# A nanobody against ribosomal protein uL22

The target was the bacterial large ribosomal subunit protein uL22.

Target sequence: MEAKAKFTYIRQSPRKLRLVVDLVRGKGVQEALDCLKFQRKVGAVDVSKLIRSAVANALQKGGARADRLFVKTIMVDQAAIMKRFMPRAKGSASSIQKKLSHMTVVLDERI

Starting nanobody, numbered sequentially along the chain: QVQLQESGGGLVQPGGSLRLSCAASGTDFRNDHMGWYRQAPGKERELVASIFKDDIAVYAESVEGRFTISRDNVKNTLYLQMNSLKPEDTAMYYCRDDYSESWGQGTQVTVSS

Every structure and outcome described here was predicted by computation, not measured.

## The CDR2 and CDR3 contacts

The first design combined A57G in CDR2 with D98Y in CDR3, and the modelled interaction stayed about as strong as before. Glycine lost the alanine's backbone hydrogen bond to target R52. D98 had rested against target R65 and hydrogen-bonded to the backbone of A66, close to the like charge of D67; tyrosine instead packed against target L59 and A66. Gains and losses may have cancelled, and the starting nanobody remained the parent sequence.

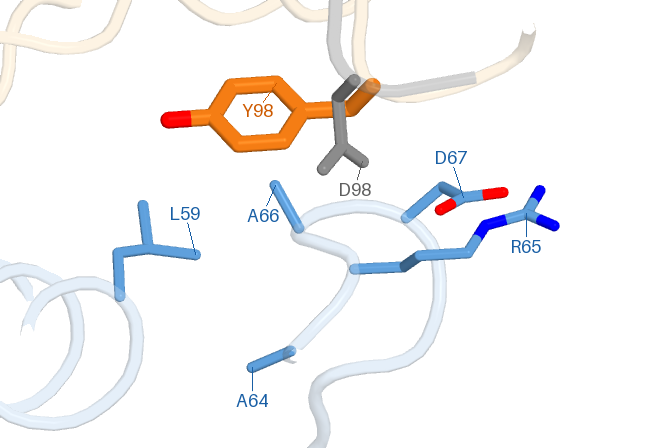
D98Y near target L59, R65, A66 and D67, with the old side chain in gray, the new one in orange and target residues in blue. These views use one predicted model apiece and draw its polar contacts as dashes; the text goes by what most predictions agree on, which may be fewer bonds.

The edit D54R, in CDR2, was computed to be favorable. The original aspartate had sat near D34 on a target helix, placing negative charges side by side. Arginine formed a salt bridge with that same residue, so the gain probably came from turning repulsion into attraction. D54R entered the parent sequence.

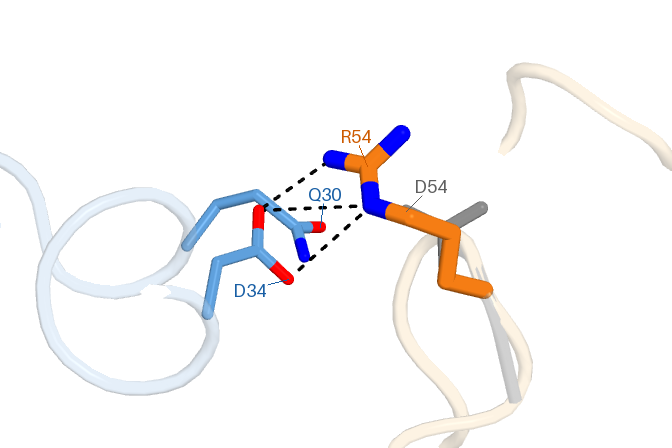
D54R with target Q30 and D34.

Next door, K53Y weakened the modelled interaction and was dropped. Tyrosine, like lysine, packed against target Q30 and hydrogen-bonded to it through the binder's backbone, and binder H33 even gained a hydrogen bond to Q30. These contacts did not explain the loss, although removing a positive charge near acidic target residues may have mattered.

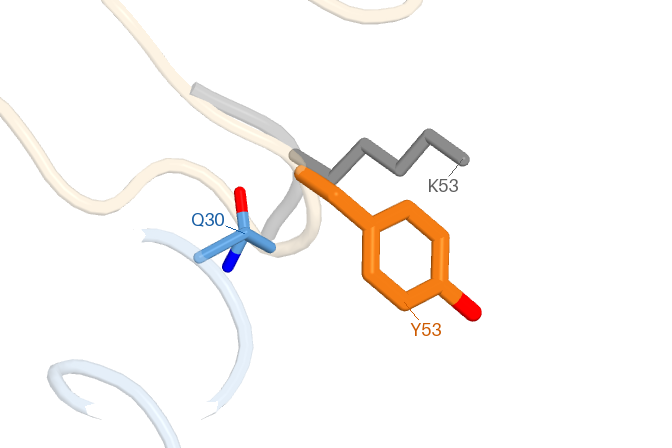
K53Y beside target Q30.

F52S, also in CDR2, was computed to be strongly unfavorable. The phenylalanine ring had lain against target V29, Q30, V55 and A66, a largely nonpolar patch where several helices meet. With serine, the nanobody could no longer be placed on the target with confidence, presumably because a small polar side chain could not cover that patch. F52 stayed.

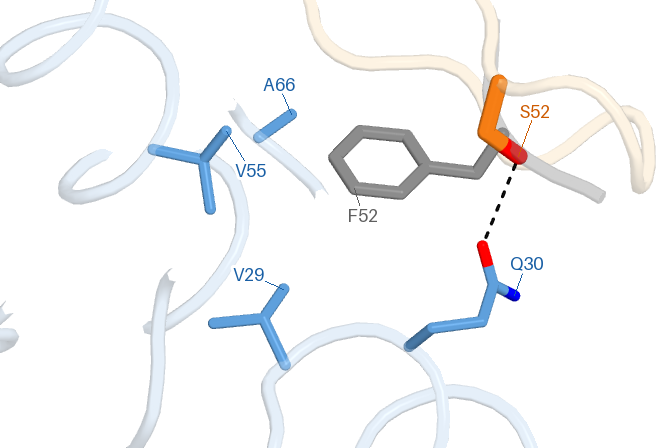
F52S with target V29, Q30, V55 and A66.

In CDR3, E101D made no appreciable difference to predicted binding. Glutamate had leaned on target R65, whereas the shorter aspartate made no lasting contact. Elsewhere, binder H33 gained a hydrogen bond to target Q30, and binder R96 settled against target G62. The glutamate's contact seemed dispensable, but the edit was not adopted.

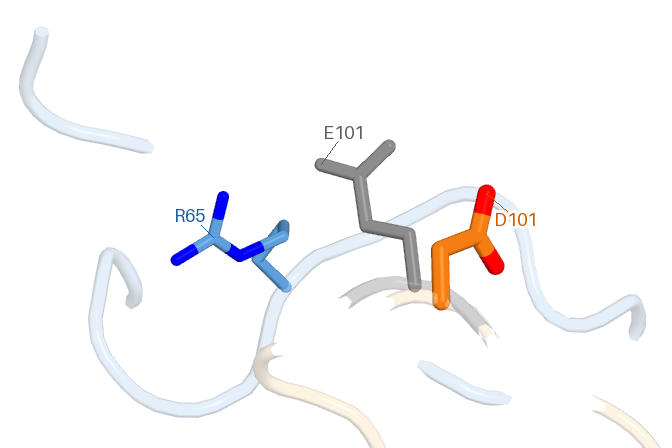
E101D near target R65.

With D98G, the modelled interaction got weaker, and the parent sequence was retained. Glycine only grazed target R65 and lost the aspartate's hydrogen bond to the A66 backbone. Binder F52 also slipped from target V29 and Q30 toward L59, while binder Y37 picked up target K61. Removing the charge near target D67 apparently could not make up for losing the side chain's hold.

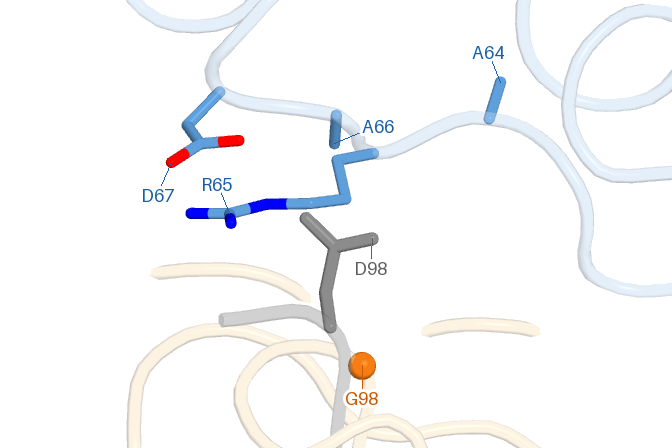
D98G with target A64, R65, A66 and D67.

The CDR2 edit Y59F was computed to be neutral and was not kept. Either ring only brushed target A56, so the tyrosine hydroxyl seemed to contribute little. The hydrogen bond from binder H33 to target Q30 appeared again, with no evident benefit.

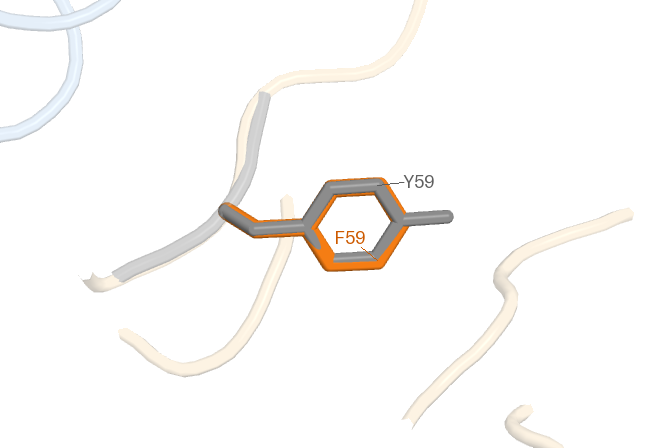
Y59F, with no target residue close enough to be drawn.

Together, R54D and D98P made the modelled interaction much weaker, and both were discarded. No reliable binding pose emerged. The reversal at 54 removed the arginine that had paired with target D34, while proline at 98 could not supply the hydrogen bond to target A66 and would restrict the CDR3 backbone. Since the starting nanobody had found a pose with D54, the proline probably contributed to the loss.

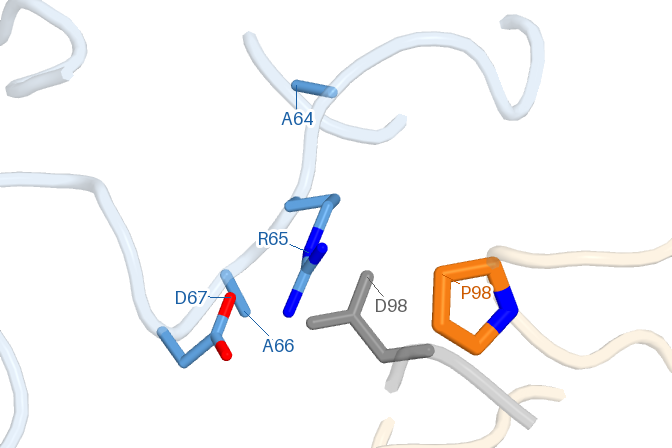
D98P with target A64, R65, A66 and D67.

## CDR1 and the rim of the interface

H33I, in CDR1, strengthened the modelled interaction and joined the parent sequence. Isoleucine packed against target A66 and D67, just as histidine had. The new contacts arose in CDR3, where binder D98 gained a salt bridge and a backbone hydrogen bond to target R65. A branched, nonpolar side chain may have suited the target's alanine better and let the neighboring loop settle more closely.

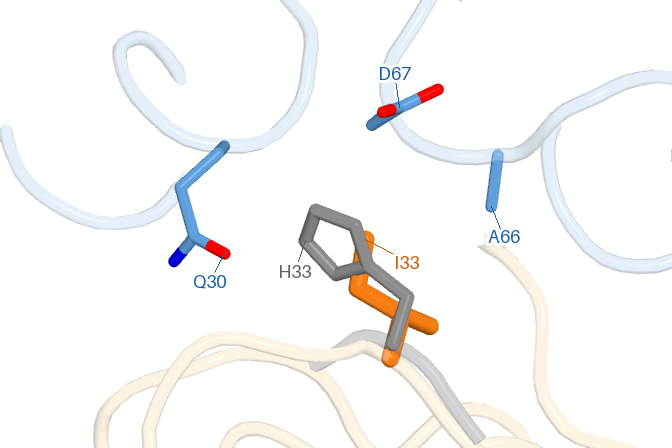
H33I with target Q30, A66 and D67.

Predicted binding was essentially unchanged by K53R, so the lysine stayed. Arginine preserved the packing and the backbone hydrogen bond to target Q30. Tyrosine had kept these too yet fared worse, which suggested that this position preferred a flexible, positively charged side chain.

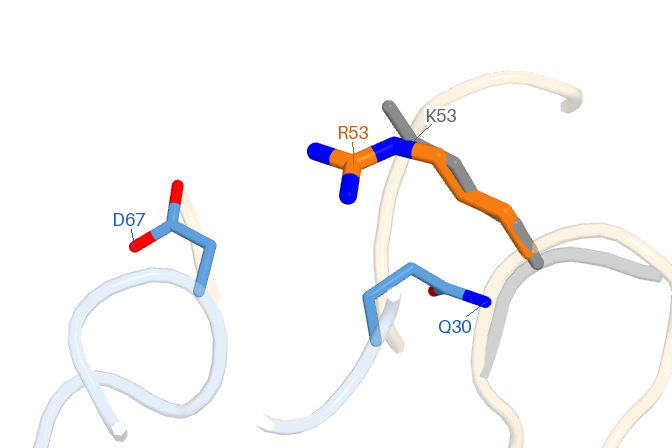
K53R with target Q30 and D67.

E101V was likewise computed to be neutral and was not carried forward. In the parent sequence, E101 now formed a salt bridge with target R65, whereas valine only skimmed G62 and R65. An exposed ion pair can be worth little because water competes for both charges, which would fit the tolerance of both valine and aspartate here.

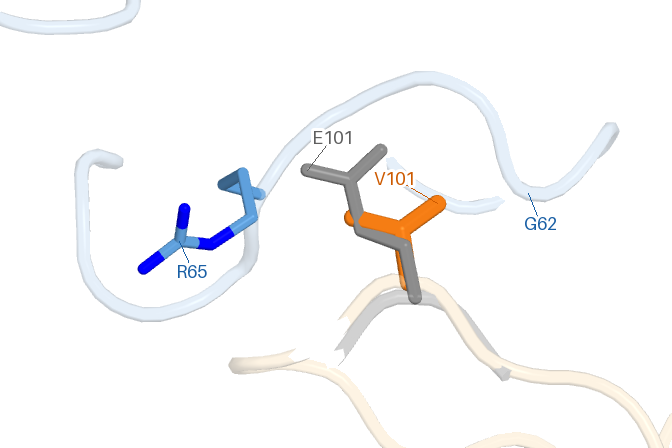
E101V with target G62 and R65.

## The helical face and its adjoining loop

The modelled interaction got far weaker with I56G in CDR2, and the edit was dropped. Isoleucine had packed against target L33 and D34, while glycine kept no consistent contact with the target. The likely cost was the loss of hydrophobic cover over L33, perhaps compounded by a more flexible CDR2.

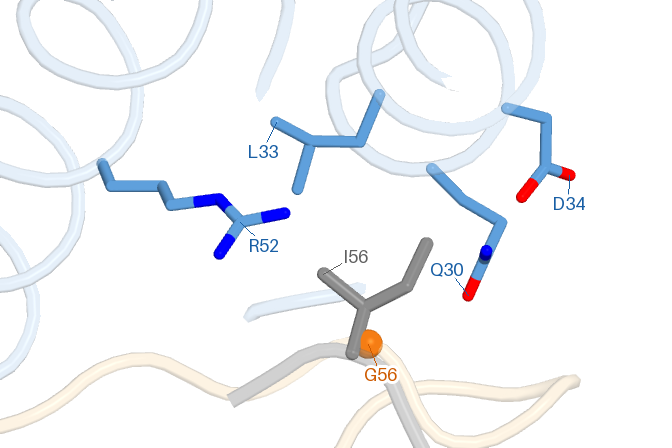
I56G with target Q30, L33, D34 and R52.

A design carrying F52H and Y59L was computed to be highly unfavorable, and neither edit was kept. Histidine made only glancing contact with target Q30, V55, L59 and A66, loosening the phenylalanine's fit, and binder D98 lost a hydrogen bond to the backbone of target D67. Leucine at binder position 59 stayed as marginal to target A56 as tyrosine had been. The smaller, more polar ring at 52 was thus the likelier cause, though it was not tested alone.

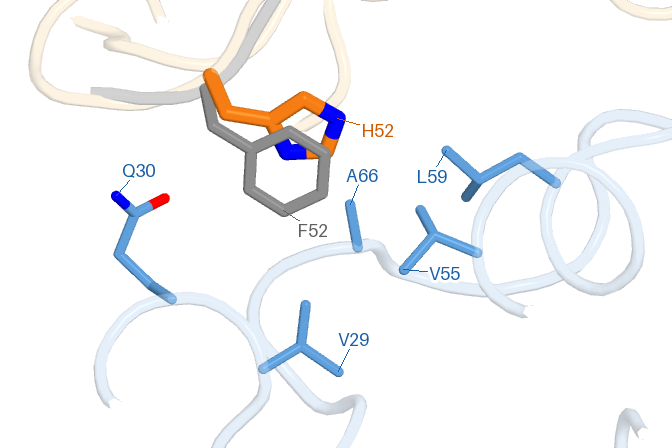
F52H with target V29, Q30, V55, L59 and A66.

D98E was computed to be unfavorable, leaving the parent sequence as it was. The aspartate had formed a salt bridge with target R65 and hydrogen bonds to R65 and the backbones of A66 and D67. Glutamate retained only packing against A66. As the charge was identical, the extra methylene probably carried the carboxylate beyond its partners.

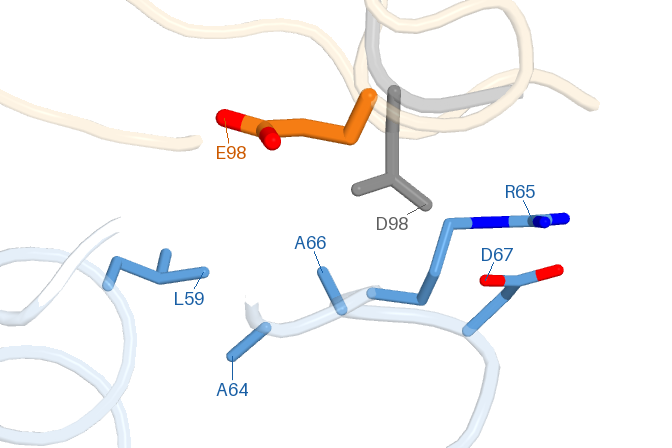
D98E with target L59, A64, R65, A66 and D67.

V58E, in CDR2, greatly weakened the modelled interaction and was not retained. Valine had nestled against R52, V55 and A56 on a target helix. With glutamate the nanobody shifted, and the new side chain formed salt bridges with target R11 and R84 and touched M82 and K98. Binder L47 lost target L59 and Q60, and binder F52 lost target V29. The original site apparently could not accommodate a buried charge, and the new ion pairs did not compensate.

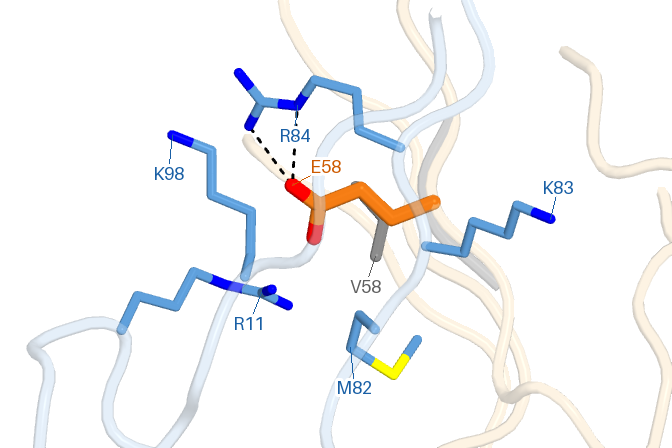
V58E with target R11, M82, R84 and K98, the old binder overlaid on the new pose.

The pairing of A57P with D98N was computed to be favorable, and both edits passed into the parent sequence. Proline gave up the backbone hydrogen bond to target R52, but may have stiffened CDR2. Asparagine lost the salt bridge to target R65, yet kept the packing on R65 and A66 and the hydrogen bond to the A66 backbone. It also hydrogen-bonded to target D67 without the aspartate's charge repulsion. Binder Y37 and F52 gained packing against target L59, and binder R96 against target G62. Neither edit was tested alone, so the credit could not be divided.

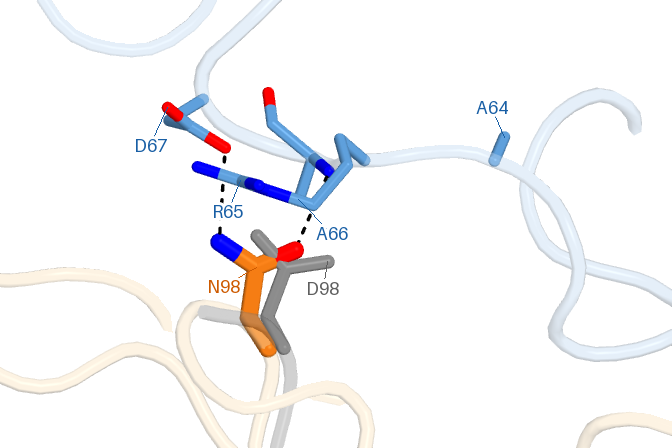
D98N with target A64, R65, A66 and D67.

When F52Y was combined with R96Q in CDR3, the modelled interaction got weaker, and the parent sequence stood. Tyrosine kept most of the phenylalanine's packing and added a hydrogen bond to the backbone of target A66, but lost L59. Glutamine lost the arginine's hold on target G62. Although binder E46 gained a hydrogen bond to target Q60, binder Y37, E44 and N98 lost contacts with target L59, K61 and R65, respectively. Either edit could have loosened the grip on this loop.

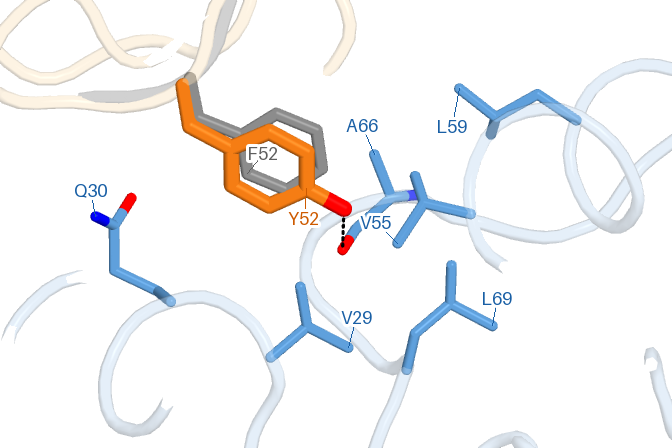
F52Y with target V29, Q30, V55, L59, A66 and L69.

## What the target asks of a binder

The best design carried H33I, D54R, A57P and D98N. It had a confidently modelled interface and was predicted to bind far better than the starting nanobody.

Final sequence: QVQLQESGGGLVQPGGSLRLSCAASGTDFRNDIMGWYRQAPGKERELVASIFKRDIPVYAESVEGRFTISRDNVKNTLYLQMNSLKPEDTAMYYCRDNYSESWGQGTQVTVSS

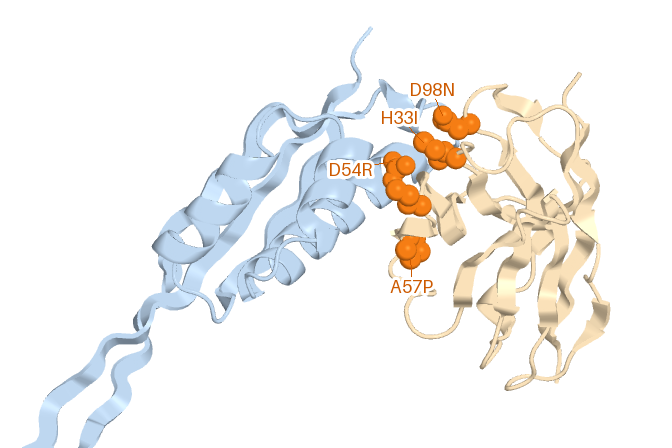
The whole final complex, with the target in pale blue, the binder in pale orange and the side chains that differ from the start as orange spheres.

The predictions favored a nonpolar core in CDR2: binder F52 against target V29, V55, L59 and A66, binder I56 over target L33, and binder V58 against target V55 and A56. Isoleucine at binder position 33 was preferred to histidine beside target A66. The framework residues Y37, E44 and L47, never edited, held the target stretch from L59 to G62, joined by R96 from CDR3.

Around that core, the predictions favored arginine at 54 opposite target D34, and lysine or arginine at 53. At 98 they favored a short hydrogen-bonding side chain facing target R65 through D67, with asparagine, accompanied by proline at 57, in the best design. Binder positions 59 and 101 tolerated the single edits tried.

The changes to avoid, by these predictions, were small or polar replacements at 52, glycine at 56, and a negative charge at 54 or 58. Tyrosine at 53 and glycine, glutamate and probably proline at 98 were also disfavored.